# Mutating a minibinder against a DUF2795 protein

The target is a DUF2795 domain-containing protein from Microbacterium.

Target sequence: MANDPVTRIELYYAIENAFTSPPTDAAALIAAAREHHARPEIIDVLGNLPEGEQFRRLRDVWEHFPDMPTGAVDTLKPTAEGQN

Starting binder sequence: SNFLKLLLMIQKMKKYAKKVVRVLKKIAKEFPKAKDKAREAIKIYKKIEKSNDEEELSFLIKQLLHIGIRQLQKYPKYKKIGFEPIDKLIELL

Predicted structure:
């Protein structure tokens, strides 16, 4: 049985808008993810980020998740209704 | 050197951006409704190819990734080959 792990593509898609005016922080990343209607697992992952740290580039975020899965896992679920 | 590392990163960005466009062109070949997005991605890639500015490249690649991810959601047959270069670009941003 597959648990749907949070992947880099899924996380990127949820938070990318927070990097239009860098630097950003964990609160802004979470806000962007909520606006994207990201599932709760993505919010939980972002909650592990240090509250006071600023992120200039997306790769600064990956430093906190070095083992986050990549690849062709079906990480972007098509849905007729937004889920969070 | 840091300059050499930056040049190699830019080269990788261009390489994987080209691969994303290649997948979008394959989608457009099979699904004519995808042609407009493939043309848009090609236009963005031409700007990527000419750029050596890391900040400009980051912006253009984010635009390209937005198209790529959305098209792979619409045409999931291509997810496996399409998400590989997308993952590589995300690692570089």
């Amino acid at each position: 049985m597959a648990n749907d792990p949070v992947t880099r593509i899924e996380l990127y898609y949820a938070i990318e808008n927070a990097f239009t005016s860098p630097p950003t922080d964990a609160a802004a990343l979470i806000a962007a993810a909520r606006e994207h209607h990201a599932r709760p697992e993505i919010i939980d992952v972002l909650g592990n980020l240090p509250e006071g740290e600023q992120f200039r580039r997306l790769r600064d975020v990956w430093e906190h998740f070095p083992d986050m899965p990549t690849g062709a896992v079906d990480t972007l679920k098509p849905t007729a209704e937004g889920q969070n | 050197s840091n300059f050499l590392k930056l040049l190699l990163m830019i080269q990788k960005m261009k390489k994987y951006a080209k691969k994303v466009v290649r997948v979008l062109k394959k989608i457009a070949k099979e699904f004519p409704k995808a042609k407009d997005k493939a043309r848009e991605a090609i236009k963005i890639y031409k700007k990527i190819e000419k750029s050596n500015d890391e900040e400009e490249l980051s912006f253009l690649i984010k635009q390209l990734l937005h198209i790529g991810i959305r098209q792979l959601q619409k045409y999931p047959k291509y997810k496996k080959i399409g998400f590989e270069p997308i993952d590589k670009l995300i690692e570089l941003l």

All structures and outcomes here come from computational prediction, with none measured by experiment.

## Trial 1: Lys62Arg + Lys79Ala + Glu91Ile

The binder's Lys62, on helix 3, only grazes target Tyr12, Glu16 and Phe19. On binder helix 4, Lys79 brushes target Asp74 and Glu91 forms a salt bridge with target Arg8. The three mutations are predicted to give stronger binding, and this variant becomes the working design.

Arg62 forms a salt bridge with target Glu16, rests against Phe19 and hydrogen-bonds to the backbones of both. Its broad guanidinium group may explain the gain, since the binder's new Ala79 and Ile91 make only light contact, but the mutations are not tested separately.

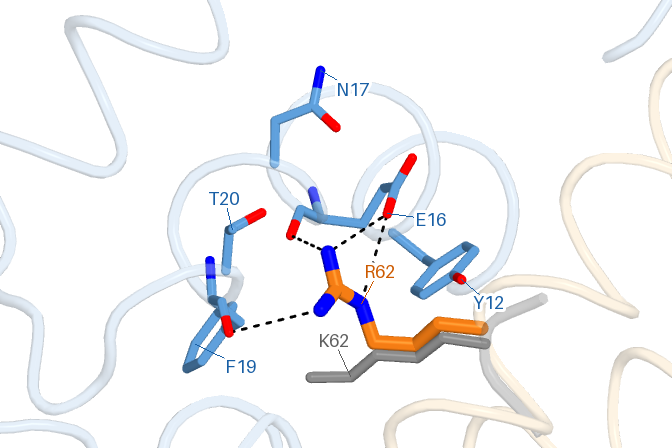
Lys62Arg near target Tyr12, Glu16 and Phe19, with the old side chain gray, the new one orange and target residues blue. The close-ups each come from a single predicted structure, whose polar contacts are dashed; the text follows the consensus of the predictions, so the two can differ.

## Trial 2: Phe83Asn + Asp87Glu

On binder helix 4, Phe83 lies against target Ile9 and Leu76, while Asp87 touches target Ile9 and Thr70 and hydrogen-bonds to the Gly71 backbone. The resulting complex is expected to be about as tight as before, so the working design stays.

Asn83 hydrogen-bonds to the target's loop backbone at Gly71 and Val73, and Glu87 retains only target Thr70. New polar bonds and nearby packing may roughly offset the lost contacts.

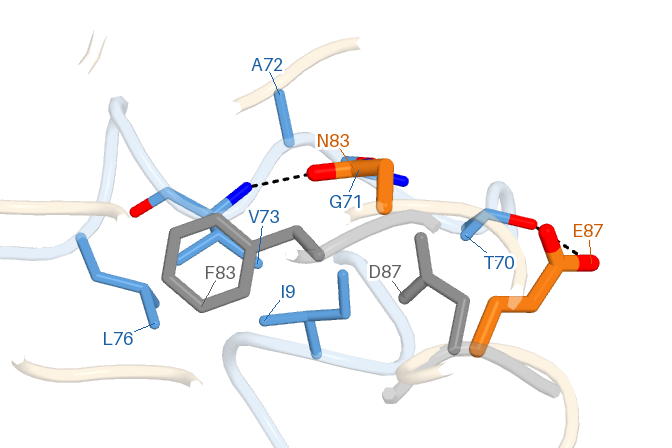
Phe83Asn + Asp87Glu beside target Ile9, Thr70, Gly71, Val73 and Leu76.

## Trial 3: Ala79Arg + Asp87Gln

Binder Ala79 just reaches target Val73, and binder Asp87 meets target Ile9, Thr70 and Gly71. These mutations are expected to render the binder less potent at binding and are not kept.

Arg79 gains a salt bridge with target Asp74, and Gln87 hydrogen-bonds to target Thr70 instead of Gly71. Packing against target Tyr13, Phe19 and Leu76 disappears elsewhere, which may outweigh the new charge pair.

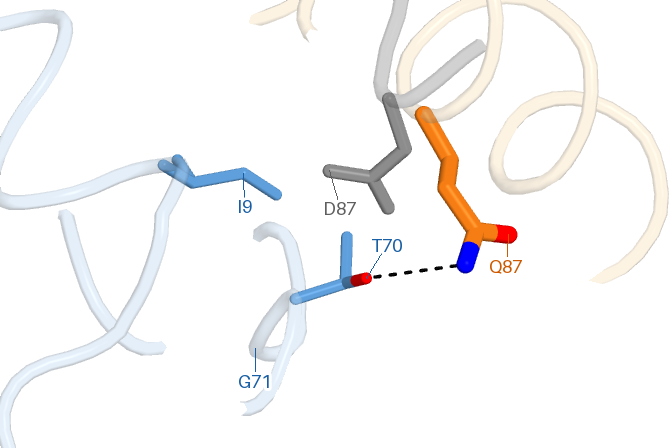
Asp87Gln with target Ile9, Thr70 and Gly71.

## Trial 4: Asn52Ser + Ile91Leu

Asn52, in a binder loop, has no lasting contact with the target, and binder Ile91 skims target Arg8, Arg59 and Trp62. The pair is predicted to be neutral for binding, leaving the working design unchanged.

Ser52 also stays out of the interface, while Leu91 settles against target Arg8. Exchanging similar hydrophobic side chains here probably changes too little to matter.

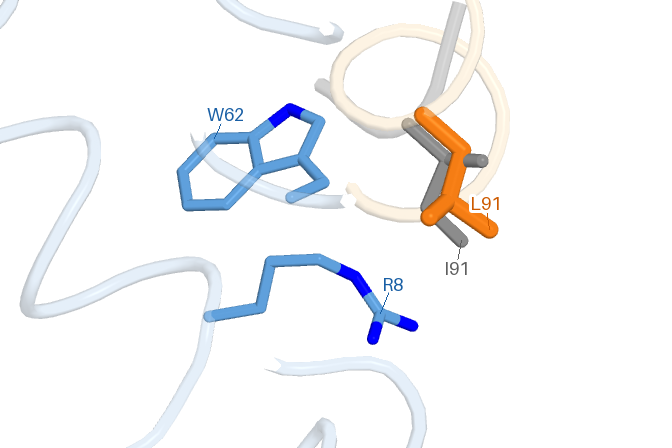
Ile91Leu next to target Arg8 and Trp62.

## Trial 5: Arg62Lys + Ala79Trp

Binder Arg62 engages target Glu16 and Phe19, whereas binder Ala79 hardly reaches target Val73. The predicted effect is that binding gets neither stronger nor weaker, and neither mutation is carried forward.

Lys62 loses arginine's salt bridge and hydrogen bonds. Trp79 lies against target Ala72, Val73 and Leu76 and hydrogen-bonds to that stretch of backbone. A gain at one site may be masking a loss at the other.

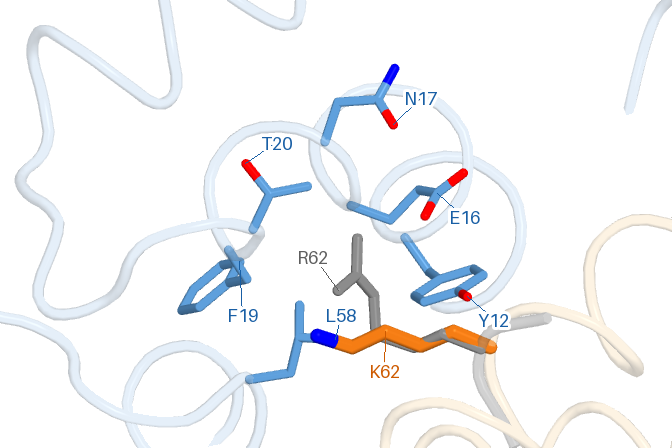
Arg62Lys among target Tyr12, Glu16, Phe19 and Leu58.

## Trial 6: Leu65His + Asp87Glu

Leu65, on binder helix 3, rests on target Tyr12, and binder Asp87 bonds to the backbone of target Gly71. The mutated complex is predicted to be far looser than with the working design, so the pair is discarded.

The prediction gives no reliable binding arrangement from which to read new contacts. Because Asp87Glu is part of a neutral pair in trial 2, suspicion falls on placing polar histidine at a hydrophobic contact.

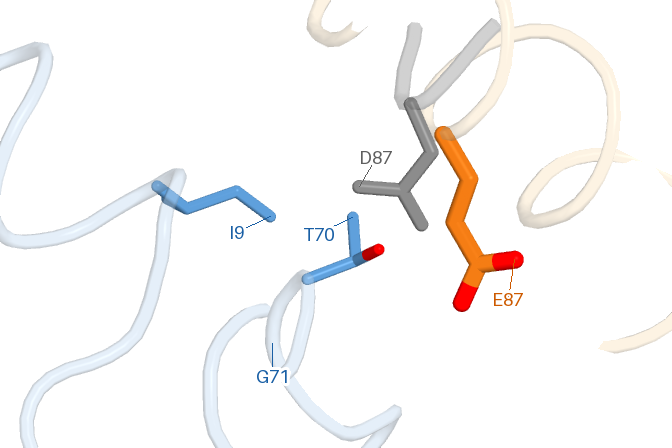
Asp87Glu with target Ile9, Thr70 and Gly71.

## Trial 7: Glu54Arg + Ile69Val

On binder helix 3, Glu54 forms salt bridges with target Arg57 and Arg59, and Ile69 sits against target Tyr12 and Tyr13. The mutations are predicted to make the binder less potent at binding and are dropped.

Arg54 puts a positive charge close to those target arginines, and the shorter Val69 loses target Tyr12. Both repulsion and reduced packing plausibly contribute.

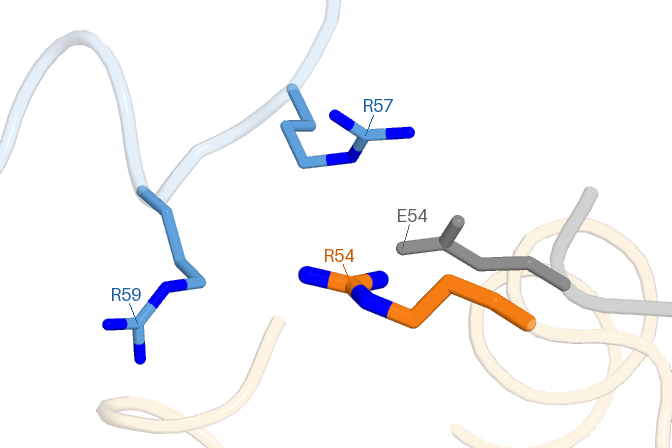
Glu54Arg beside target Arg57 and Arg59.

## Trial 8: Glu54Gln + Arg62Lys

Binder Glu54 pairs with target Arg57 and Arg59, and binder Arg62 with target Glu16. Applied together, these mutations are predicted to be detrimental to binding, and the working design stands.

Uncharged Gln54 only grazes the target arginines. Lys62 keeps the salt bridge to target Glu16 but lacks the backbone hydrogen bonds. Either loss could explain the result, although both substitutions look conservative.

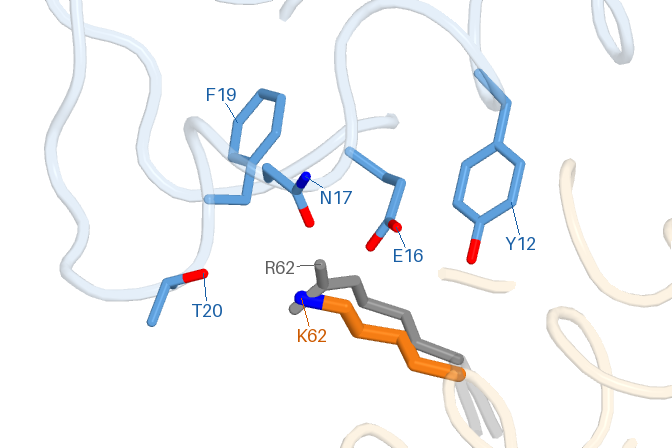
Arg62Lys near target Glu16, Phe19 and Thr20.

## Trial 9: Met9Arg + Glu55Asp

Met9, on binder helix 1, lightly touches target Arg59, while Glu55, on binder helix 3, has no persistent target contact. The predicted effect is stronger binding, and both mutations join the working design.

Asp55 forms a salt bridge with target Arg57, and binder Ile69 and Ile86 gain packing against target Ile9. Arg9 lies along target Arg59 despite their like charges. The salt bridge and packing may outweigh that repulsion, though neither mutation can be credited alone.

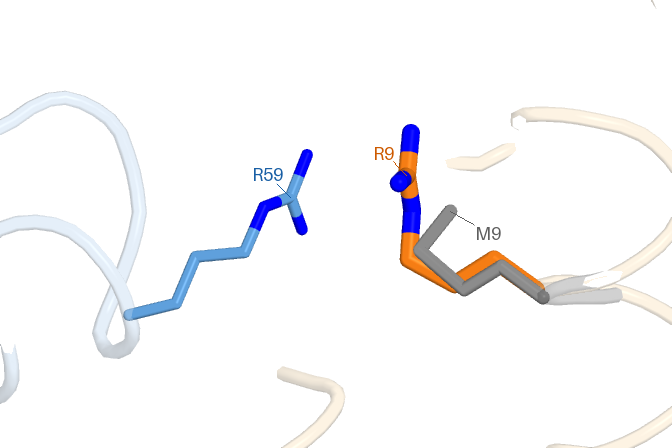
Met9Arg next to target Arg59.

## Trial 10: His66Arg + Gln73Met

On binder helix 3, His66 has no stable partner on the target, and Gln73 brushes target Tyr13, Leu76 and Pro78. The complex bearing these mutations is expected to be tighter, so both are carried forward.

Arg66 forms a salt bridge with target Glu16 and a hydrogen bond with Asn17. Met73 presses against target Leu76. Each seems to match its surroundings, one bringing positive charge to an acidic site and the other a nonpolar chain to a hydrophobic patch.

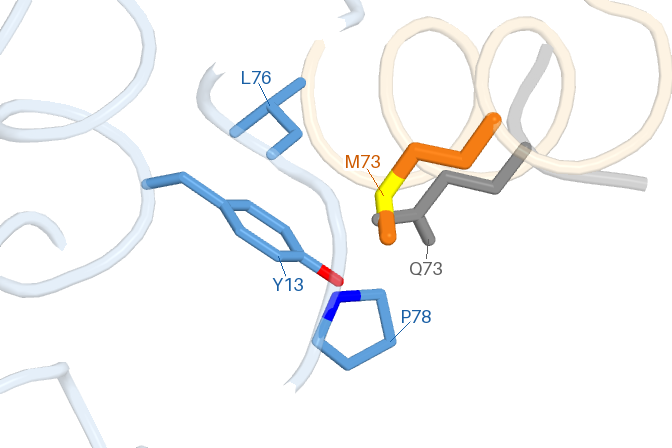
Gln73Met with target Tyr13, Leu76 and Pro78.

## Trial 11: Ser58Ala + Phe83Asn

Ser58, on binder helix 3, grazes target Arg57, and binder Phe83 now contacts target Ile9, Ala72, Val73 and Leu76. The pair is expected to render the binder more potent at binding and enters the working design.

Ala58 makes no lasting contact. Asn83 again hydrogen-bonds to the backbone of target Gly71 and Val73, and binder Leu72 and Ile86 close against target Val73. The contrast with trial 2 may reflect keeping binder Asp87, adding Ala58 or the mutations adopted in between.

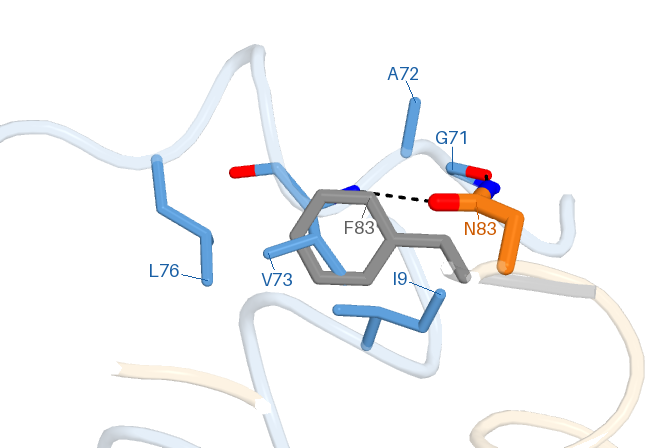
Phe83Asn beside target Ile9, Gly71, Ala72, Val73 and Leu76.

## Trial 12: Arg62Lys + Asp87Ala + Ile91Tyr

Binder Arg62 now engages target Glu16, Phe19 and Thr20. Binder Asp87 touches target Thr70 and forms a salt bridge with Arg8, which binder Ile91 also contacts. The combination is predicted to be detrimental to binding and is set aside.

Lys62 holds only target Phe19, Ala87 cannot form a salt bridge, and Tyr91 simply preserves contact with target Arg8. The lost polar interactions are the probable cost.

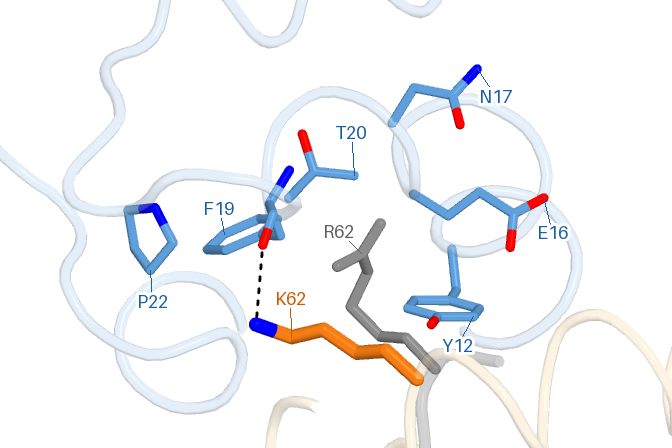
Arg62Lys among target Glu16, Phe19, Thr20 and Pro22.

## Trial 13: Leu65Trp + Ile86Phe

Binder Leu65 rests on target Tyr12, and binder Ile86 on target Val73. Enlarging both is predicted to give much weaker binding, so the working design stays.

The aromatic replacements keep the same partners, but binder Arg62 loses its bonds to target Glu16 and Thr20. The added bulk may disturb the fit of neighboring side chains.

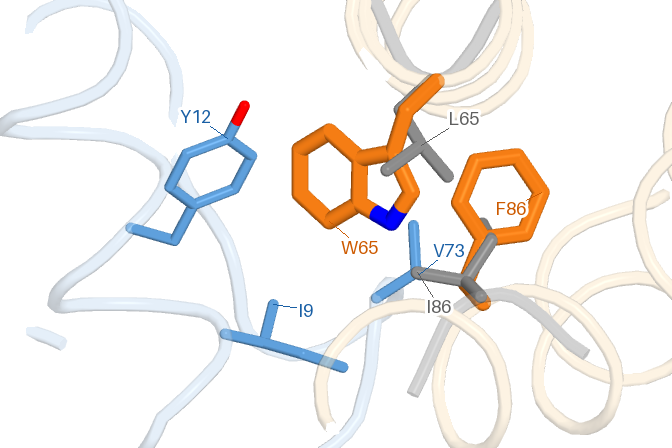
Leu65Trp + Ile86Phe with target Ile9, Tyr12 and Val73.

## Trial 14: Arg66Leu + Leu93Val

Binder Arg66 bonds to target Glu16 and Asn17. The binder's C-terminal Leu93 sits against target Tyr12 and Leu58, and its backbone hydrogen-bonds to target Arg59. The mutated complex is expected to be looser, and the pair is not kept.

Leu66 touches target Tyr13 and Glu16 but cannot supply arginine's polar bonds. Val93 packs and forms a backbone hydrogen bond with target Leu58, yet loses Tyr12. The new contacts apparently fail to compensate.

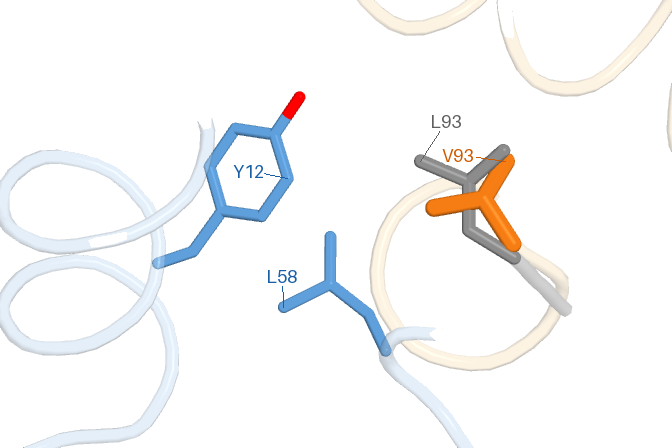
Leu93Val next to target Tyr12 and Leu58.

## Trial 15: Arg62Lys + Met73Gln + Asn83Gln

Binder Arg62 holds target Glu16, Phe19 and Thr20, and binder Met73 lies against target Tyr13, Leu76 and Pro78. Binder Asn83 bonds to target Gly71 and Val73. These mutations are predicted to leave the binder far less potent at binding and are discarded.

Lys62 makes only glancing contact. Gln73 hydrogen-bonds to the backbone of target Leu76 but loses Tyr13 and Pro78. Gln83 preserves the backbone bonds, although nearby binder Asp87 loses its salt bridge with target Arg8. Several losses probably add up.

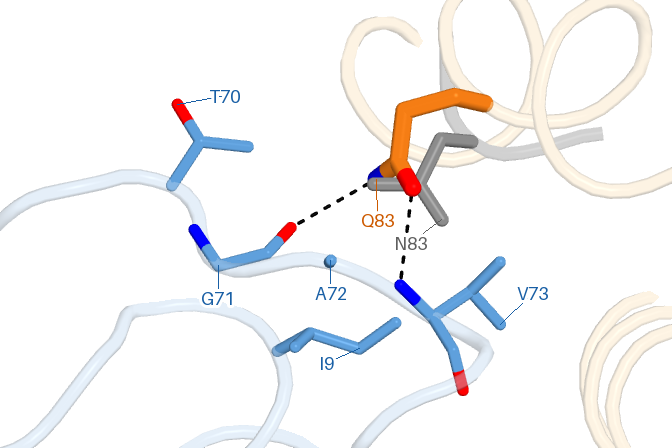
Asn83Gln beside target Gly71, Ala72 and Val73.

## Trial 16: Pro85Ala + Asp87Glu

On binder helix 4, Pro85 has no regular target contact, while Asp87 pairs with target Arg8 and touches Thr70. The mutations are predicted to be neutral for binding and are not adopted.

Ala85 remains outside the interface. Glu87 exchanges the salt bridge for a hydrogen bond to target Thr70, possibly an even trade.

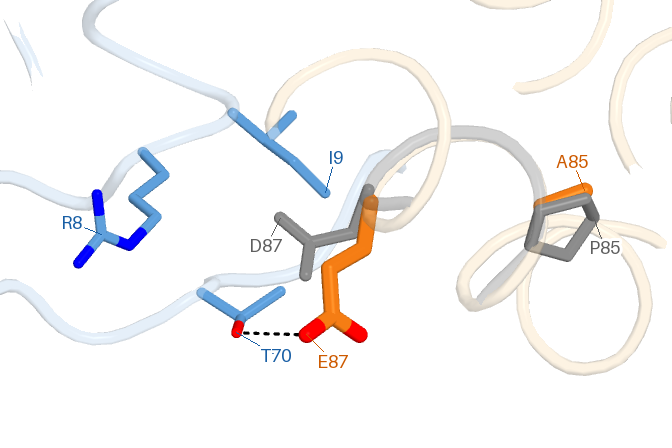
Pro85Ala + Asp87Glu with target Arg8, Ile9 and Thr70.

## The final design

The best design comes from trial 11 and is predicted to bind far better than the start, with a confidently modelled interface. It carries Met9Arg + Glu55Asp + Ser58Ala + Lys62Arg + His66Arg + Gln73Met + Lys79Ala + Phe83Asn + Glu91Ile.

Final binder sequence: SNFLKLLLRIQKMKKYAKKVVRVLKKIAKEFPKAKDKAREAIKIYKKIEKSNDEDELAFLIRQLLRIGIRQLMKYPKYAKIGNEPIDKLIILL

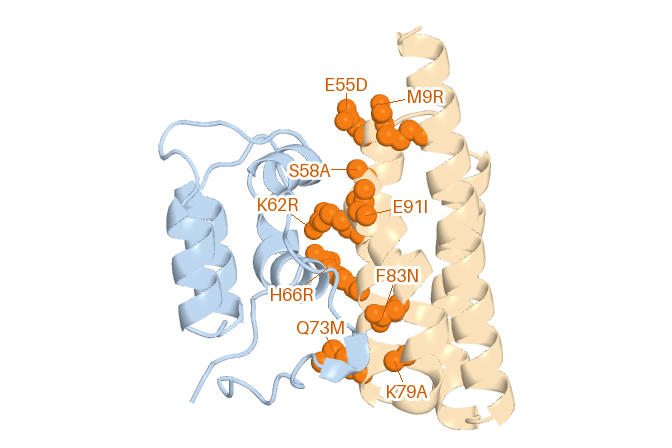
The whole final complex, with the target pale blue, the binder pale orange and side chains that differ from the start as orange spheres.

## What this target wants from a binder

Binder helices 3 and 4 carry most of the modelled interface. Since mutations are always tested in groups, preferences at single positions are inferences.

The predictions favor complementary charges: acidic residues at binder positions 54 and 55 for the target's Arg57 and Arg59 patch, and arginines at binder positions 62 and 66 around target Glu16. At binder position 87, near target Arg8 and Thr70, they favor aspartate and appear to tolerate glutamate.

They also favor medium-sized hydrophobic side chains. Binder Leu65, Ile69, Ile90 and Leu93 surround target Tyr12, binder Met73 meets target Tyr13, Leu76 and Pro78, and binder Leu72 and Ile86 meet target Val73. Alongside them, binder Asn83 offers hydrogen bonds to the target backbone at Gly71 and Val73.

The predictions argue against removing the negative charge at binder position 54 or 87, placing histidine at 65, enlarging 65 and 86 together, or giving up arginine at 66 or methionine at 73. Valine at 69 or 93 loses contact with target Tyr12 and appears only in designs predicted to bind more weakly. Lysine at binder position 62 is also best avoided: it matches arginine's charge but never reproduces its full set of modelled hydrogen bonds.